# Editing a nanobody against PaREP6

The target is PaREP6, from Thermoproteota.

Target sequence: MEEVVEAFEEGRRVRREWADWEFINSLPPKLRAALKYYVETGDIYVASRIAGLSVDEFNELRIRARVPSVT

Starting nanobody, numbered sequentially along the chain: EVQLVESGGGVVQPGGSLRLSCVASRIDSDLWFTAWYRQTPGNQRDWLATIFSSGNTDYADSVKGRFTVSRDNAKNTVYLQMNSLRPEDTALYYCRDLSGGYWGQGTLVTVSS

Predicted structure:
């Protein structure tokens, strides 16, 4: 149980570290919120719904924001 | 390489209208996911409106009801219709391709009596 929590927190740290915050913070509010949510949670399904995008479209945005898909 | 070109800026009296256009210069930029911003001297760019791939739109409170974003897929063009213009709308207006993160060079709008 503790190892799962540590792995989740490590994924969050990696996403936070690699993310292009200048790009993310320049986005429209809905998209910015979606990427911040993804950085914190790794939950692509909820993040894509927040963004109003398909999962594939959100992945394209995620890649341009340099947010790795580490979960 | 993607180039976005804004046009339609100019000088207009308060209460007037302008329609801005945003055209992509490359075939692989379809403008299916586009936003409009504006910038005044010494300030960061302010988000105004977004048109999503679905055709849904979203607006900043400051322009809601006055500005309308739309897309003509046949012309690969996104428009910003600006009505009831005010002196505080004077700014450099940019379109942005959100999928690629590309910016246009801007078109100047001046609202002055």
């Amino acid at each position: 149980m503790e190892e799962v929590v540590e792995a989740f927190e490590e994924g969050r740290r990696v996403r936070r570290e690699w993310a292009d915050w200048e790009f993310i913070n320049s986005l429209p509010p809905k998209l910015r919120a979606a990427l911040k949510y993804y950085v914190e949670t790794g939950d692509i399904y909820v993040a894509s719904r927040i963004a109003g995008l398909s999962v594939d479209e959100f992945n394209e945005l995620r890649i341009r924001a340099r947010v790795p898909s580490v979960t | 390489e993607v180039q976005l070109v804004e046009s339609g800026g100019g000088v207009v009296q308060p209460g007037g209208s302008l329609r801005l256009s945003c055209v992509a210069s490359r075939i692989d930029s379809d403008l299916w996911f586009t936003a409009w911003y504006r910038q005044t001297p010494g300030n960061q760019r302010d988000w105004l409106a977004t048109i999503f791939s679905s055709g849904n739109t979203d607006y900043a409170d400051s322009v809601k009801g006055r500005f309308t974003v739309s897309r003509d897929n046949a012309k690969n063009t996104v428009y910003l219709q600006m009505n009831s213009l005010r002196p505080e709308d004077t700014a450099l207006y940019y379109c942005r391709d959100l999928s690629g993160g590309y910016w246009g060079q801007g078109t100047l709008v001046t609202v002055s009596s």

All structures and binding effects here are computed predictions that experiments would have to confirm.

## Step 1: Ala35 to Ser, Asp58 to Tyr

The binder's Ala35, in CDR1, grazes target Pro28, while Asp58, in CDR2, just reaches target Lys30. With Ser and Tyr in their places, the modelled interface deteriorates, and the starting design stays. The variant has no reliable placement on the target, so contacts cannot tell us which edit is responsible.

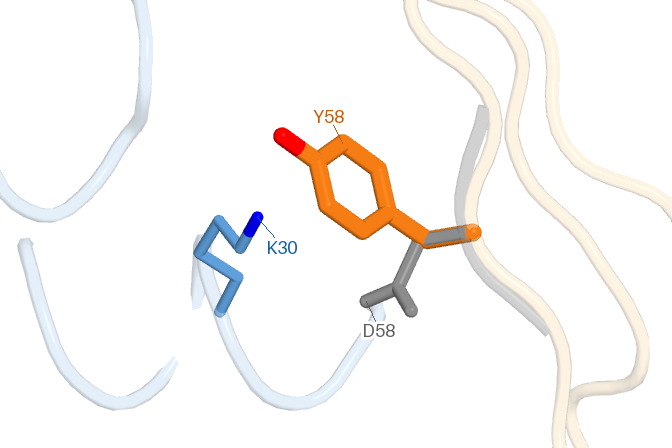
Asp58 to Tyr near target Lys30, overlaid on the earlier pose, with the old side chain gray, the new one orange and target residues blue. Here and below, any dashes link polar atoms that lie close in one sampled model; the text goes by what most predictions agree on, which may be fewer bonds.

## Step 2: Phe33 to Leu, Thr50 to Tyr, Arg96 to Trp

The binder's Phe33 rests against target Leu31 and Leu53, Thr50 brushes target Pro28, and Arg96, in CDR3, hydrogen-bonds to target Ser26, including its backbone. The calculation disfavors this trio, which is dropped. The pose is uncertain, but Trp could hardly reproduce arginine's hydrogen bonding, and the new rings may crowd the interface.

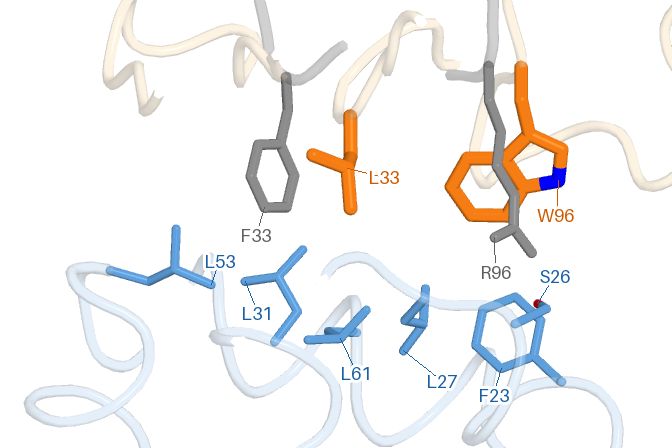
Arg96 to Trp and Phe33 to Leu, with target Phe23, Ser26, Leu31 and Leu53.

## Step 3: Trp32 to Arg, Asp58 to Gly

The binder's Trp32 lies against target Glu57, and Asp58 sits at the edge of target Lys30. The variant is a poorer predicted binder and is set aside. Arginine could in principle pair with the glutamate, but no dependable pose emerges to show such a pairing or explain the decline.

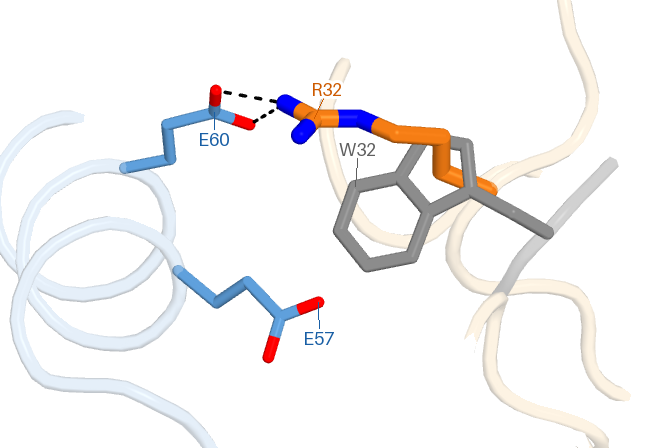
Trp32 to Arg beside target Glu57 and Glu60.

## Step 4: Phe52 to Tyr, Gly100 to Lys

In CDR2, Phe52 lightly touches target Leu31, Ala51 and Gly52. In CDR3, Gly100 is only just in contact with target Arg64. Predicted binding is greatly improved, and both edits are carried forward.

Tyr52 settles against target Leu53 and hydrogen-bonds to the backbone of target Ala51, while Lys100 uses its own backbone to bond with Arg64. Loose contacts have become specific ones in both loops, which probably explains the gain, though either edit could dominate.

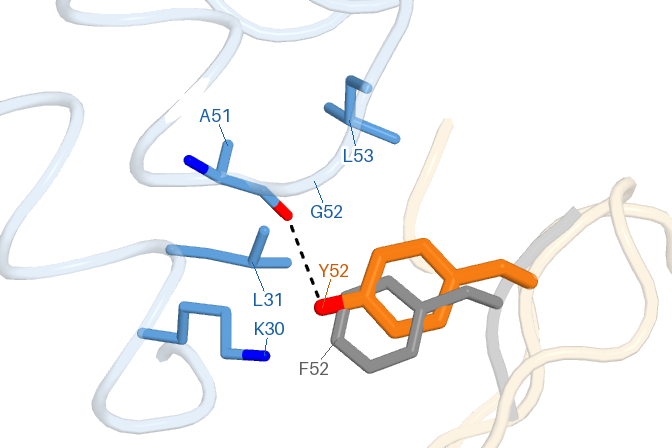
Phe52 to Tyr among target Leu31, Ala51, Gly52 and Leu53.

## Step 5: Phe33 to Val, Thr34 to Val, Ser99 to Leu

The binder's Phe33 covers target Leu31 and Leu53, Thr34 makes no lasting contact, and Ser99 now sits against target Glu60. The modelled interface improves, making this the best design so far.

Leu99 spans target Glu57 and Glu60, whose carbon stems can accommodate a nonpolar neighbor. Val33 only skims Leu53 and Glu57, and Val34 stays out of contact. Elsewhere, binder Leu98 gains target Leu31 and Lys100 forms a salt bridge with Glu60, while Trp32 leaves Glu57 and Tyr52 loses its bond to Ala51. A closer CDR3 fit seems to outweigh those losses.

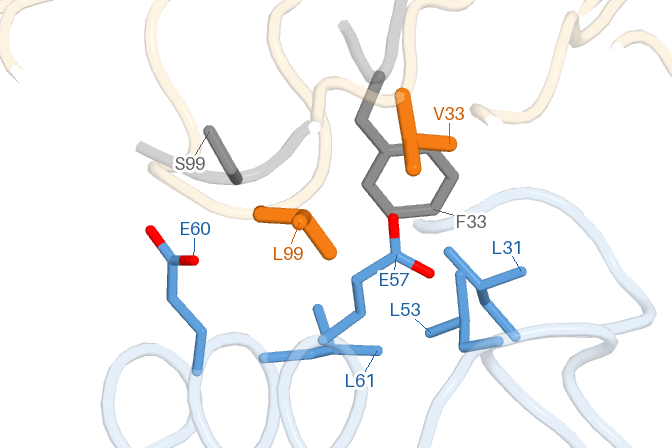
Ser99 to Leu and Phe33 to Val, with target Leu31, Leu53, Glu57 and Glu60.

## Step 6: Thr50 to Ile, Tyr52 to Val, Lys100 to Tyr

The binder's Thr50 grazes target Pro28, Tyr52 leans on target Leu53, and Lys100 holds target Glu60 and Arg64. Predicted binding is sharply reduced, so none of these edits is kept.

Ile50 reaches target Leu31 and Val52 retains Leu53, but Tyr100 has no salt bridge and only brushes Arg64. Binder Leu98 and Leu99 lose target Leu31 and Glu57 respectively, and binder Arg96 ends up near the like-charged Arg64. This disruption of CDR3 likely costs more than the new contacts repay.

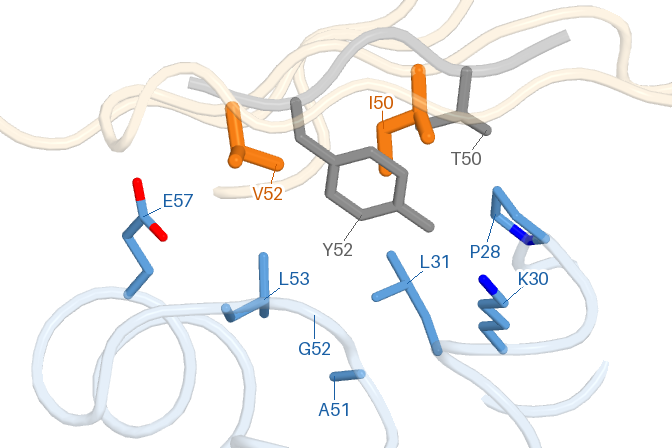
Tyr52 to Val and Thr50 to Ile, with target Pro28, Leu31 and Leu53.

## Step 7: Val33 to Gln, Tyr52 to Met, Leu98 to Asp

The binder's Val33 skims target Leu53 and Glu57, Tyr52 contacts Leu53, and Leu98 nestles against target Pro28 and Leu31. The combination is strongly disfavored by the calculation and is discarded. With no trustworthy pose, one plausible cause is Asp98: burying a charge against nonpolar residues strips away its water with little in return.

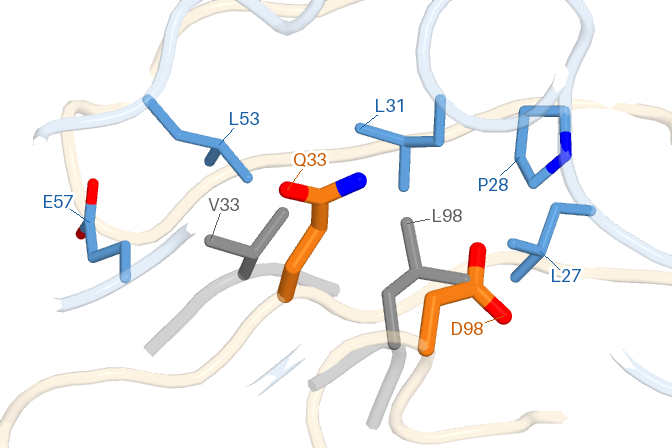
Leu98 to Asp and Val33 to Gln, with target Pro28, Leu31, Leu53 and Glu57.

## Step 8: Val33 to Ile, Lys100 to Arg

The binder's Val33 has only a light hold on target Leu53 and Glu57, while Lys100 pairs with target Glu60 and bonds to Arg64. This pair of edits gives a poorer predicted binder, and the step 5 design stays.

Ile33 meets Leu53 more fully, but Arg100 loses the salt bridge and backbone bond despite keeping the charge. Binder Leu99 trades target Glu57 for Leu61, Ser53 also lets go of Glu57, and Leu98 loses target Leu31. Side-chain shape may matter here as well as charge.

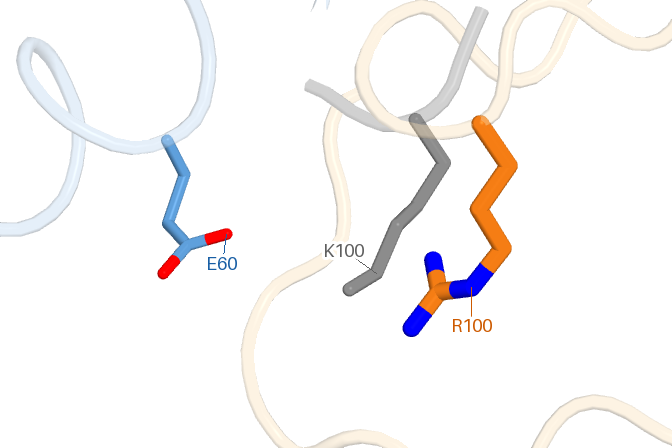
Lys100 to Arg near target Glu60.

## Step 9: Asp28 to Gln, Asp58 to His

The binder's Asp28, in CDR1, has no steady partner, whereas Asp58 now forms a salt bridge with target Lys30. Predicted binding is essentially unchanged, and the edits are not adopted.

Gln28 remains out of contact, His58 lies against Lys30, and binder Tyr52 picks up target Gly52. The salt bridge appears replaceable, perhaps because the added packing compensates.

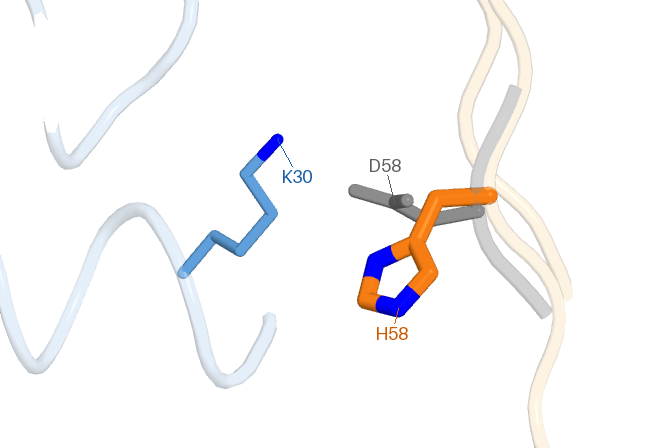
Asp58 to His beside target Lys30.

## Step 10: Val33 to Ile, Leu98 to Phe

The binder's Val33 sits at the fringe of target Leu53 and Glu57, and Leu98 fits against target Pro28 and Leu31. The modelled interface deteriorates, leaving the best design so far in place.

Ile33 contacts target Leu31 and Leu53, and Phe98 reaches target Phe23, Leu27 and Pro28. However, binder Arg96 loses its bond to the backbone of target Ser26, and Leu99 slips off target Glu57. The extra bulk may displace useful neighbors.

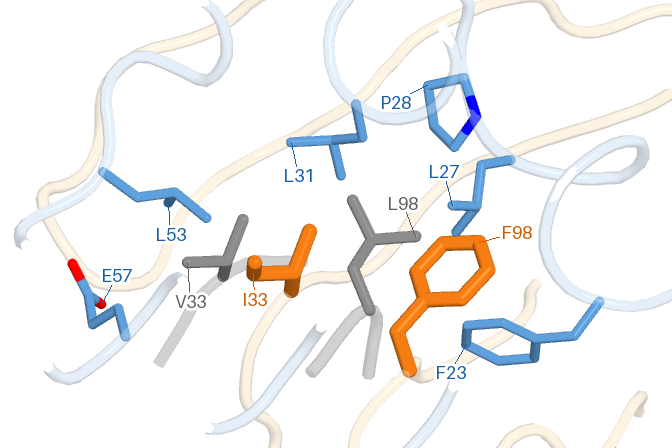
Leu98 to Phe and Val33 to Ile, with target Phe23, Leu27, Pro28, Leu31 and Leu53.

## Step 11: Val33 to Leu, Leu99 to Phe, Lys100 to Asn

The binder's Val33 brushes target Leu53 and Glu57, Leu99 lies across target Glu57 and Glu60, and Lys100 engages Glu60 and target Arg64. The result is a much poorer predicted binder and is not carried forward.

Leu33 meets target Leu31 and Leu53, and Phe99 keeps both glutamates, but binder Leu98 loses Leu31. The short, neutral Asn100 only grazes Arg64, making the loss of lysine's interactions a likely contributor.

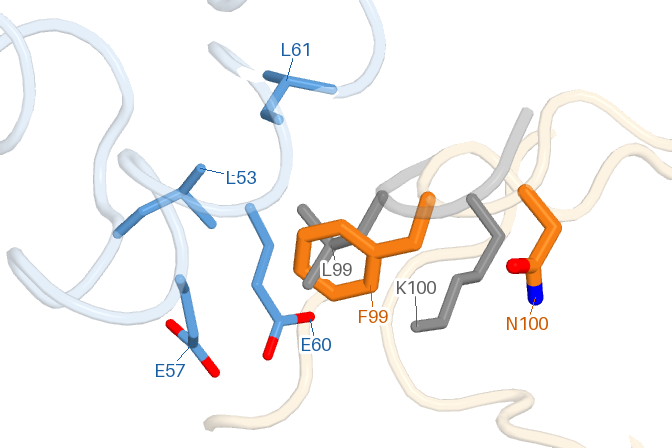
Leu99 to Phe and Lys100 to Asn, with target Glu57 and Glu60.

## Step 12: Ser53 to Tyr, Leu98 to Lys

The binder's Ser53, in CDR2, hydrogen-bonds to target Glu57, and Leu98 contacts target Pro28 and Leu31. Predicted binding falls steeply, and both edits are dropped. No convincing pose is found. Lysine may be as ill-suited to that nonpolar patch as aspartate, and Tyr53 may be too large to preserve serine's bond.

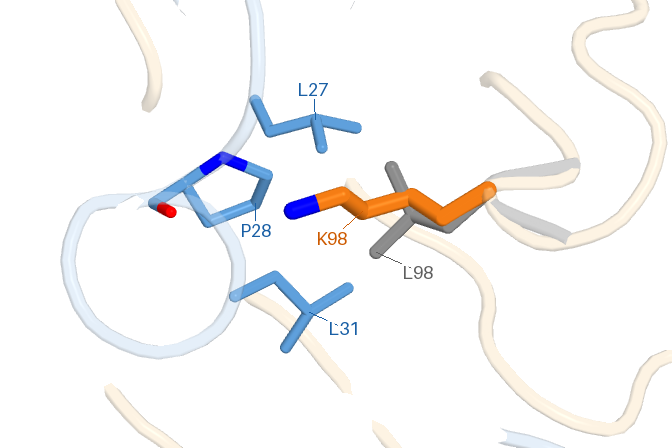
Leu98 to Lys, overlaid on the earlier pose, with target Leu27, Pro28 and Leu31.

## Step 13: Asp58 to Glu, Leu98 to Pro, Leu99 to Glu

The binder's Asp58 pairs with target Lys30, Leu98 rests on target Pro28 and Leu31, and Leu99 on target Glu57 and Glu60. The calculation heavily disfavors this set, so it is left behind. The complex cannot be modelled with confidence, but proline could distort CDR3, and Glu99 would put negative charge beside the target's glutamates.

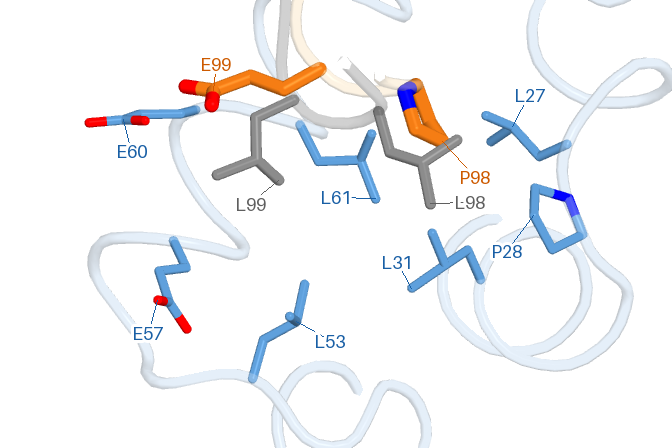
Leu98 to Pro and Leu99 to Glu, with target Pro28, Leu31, Glu57 and Glu60.

## Step 14: Asp58 to Tyr, Leu99 to Tyr, Lys100 to Ile

The binder's Asp58 and Lys100 form salt bridges with target Lys30 and Glu60 respectively, and Leu99 covers target Glu57 and Glu60. The modelled interface deteriorates badly, and the step 5 design stands.

Tyr58 lies along Lys30, but Tyr99 only skims Glu60 and target Arg64, and Ile100 hardly reaches Arg64. Binder Arg96 also loses the backbone of target Ser26. Although binder Trp32 gains target Leu53 and Glu57, that apparently cannot offset the lost salt bridges and looser CDR3.

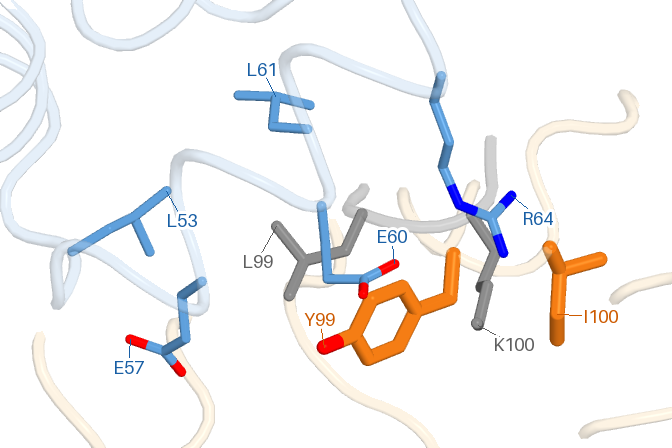
Leu99 to Tyr and Lys100 to Ile, with target Glu57, Glu60 and Arg64.

## Step 15: Leu99 to Ile, Gly101 to Gln

In CDR3, Leu99 sits on target Glu57 and Glu60, while Gly101 lightly touches target Phe23 and Arg64. Predicted binding is reduced, and neither edit is kept.

Ile99 retains the glutamates and adds target Leu53 and a bond from its backbone to Arg64. Gln101 presses against Phe23 and Arg64. Yet binder Lys100, between them, loses its salt bridge with Glu60, which may outweigh these gains.

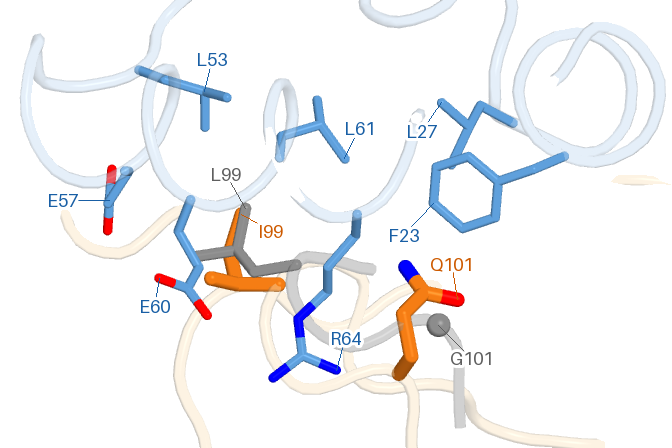
Leu99 to Ile and Gly101 to Gln, with target Phe23, Leu53, Glu57, Glu60 and Arg64.

## Step 16: Asp30 to Ser, Leu98 to Ile

The binder's Asp30, in CDR1, makes no persistent contact, and Leu98 touches target Pro28 and Leu31. This variant is a better predicted binder and becomes the best design so far.

Ile98 keeps Pro28 and exchanges Leu31 for target Leu27, with neighboring contacts intact. A differently branched side chain of the same size may fit this patch more neatly. Ser30 stays out of contact, though removing a negative charge could help indirectly.

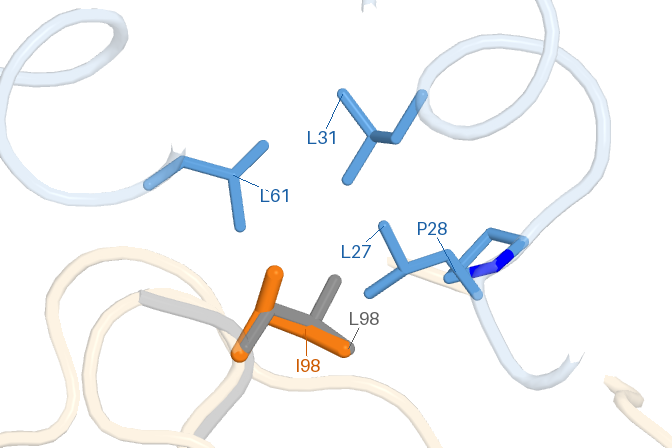
Leu98 to Ile among target Leu27, Pro28 and Leu31.

## Step 17: Tyr52 to Arg, Asp58 to Tyr

The binder's Tyr52 now lies against target Lys30 and Leu53, and Asp58 pairs with that same lysine. The calculation strongly disfavors the edits, and they are dropped. The pose is unreliable, but adding positive charge near Lys30 while removing its negative partner could well be repulsive.

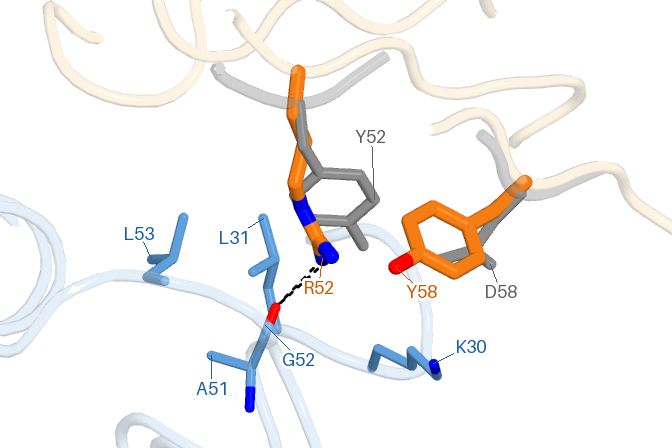
Tyr52 to Arg and Asp58 to Tyr, with target Lys30 and Leu53.

## What this target wants from a binder

The best design overall comes from step 16. It carries Asp30 to Ser, Phe33 to Val, Thr34 to Val, Phe52 to Tyr, Leu98 to Ile, Ser99 to Leu and Gly100 to Lys. It is a far better predicted binder than the start, with a confidently modelled interface.

Final sequence: EVQLVESGGGVVQPGGSLRLSCVASRIDSSLWVVAWYRQTPGNQRDWLATIYSSGNTDYADSVKGRFTVSRDNAKNTVYLQMNSLRPEDTALYYCRDILKGYWGQGTLVTVSS

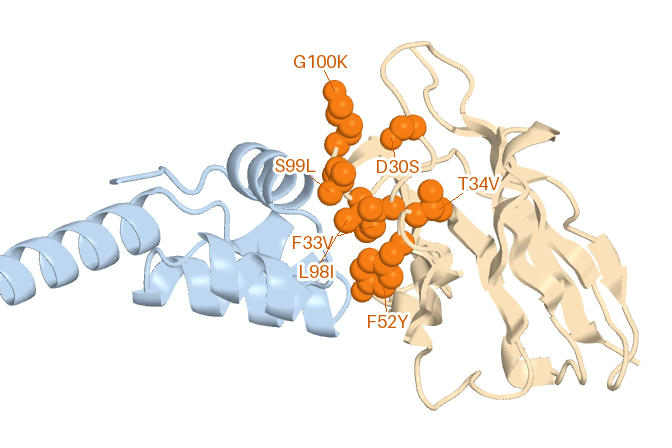
The final complex, with the target pale blue, the binder pale orange and side chains that differ from the start as orange spheres.

The predictions favor a closely fitted CDR3. Binder position 98 suits a medium-sized aliphatic residue, such as Ile, against target Leu27 and Pro28, and position 99 suits Leu across target Glu57 and Glu60. At position 100 they favor Lys, which pairs with Glu60 and bonds through its backbone to target Arg64. Every variant that loses this salt bridge fares worse.

Around that core, the favored design has binder Arg96 and framework Tyr37 hydrogen-bonding to target Ser26, and framework Trp47 against target Pro28 and Pro29. In CDR2, Tyr52 covers target Lys30 and Leu53, and the small, polar Ser53 bonds to target Glu57. Asp58 pairs with Lys30, though His appears tolerated.

The calculations disfavor variants with charge, proline or an aromatic ring at binder position 98, an acid or aromatic ring at 99, a replacement for Lys100, or renewed bulk at 33. Since the edits always come in groups, these are patterns and do not prove the effect of any single residue. Across them, the predictions favor preserving the polar contacts of CDR3 over adding packing at their expense.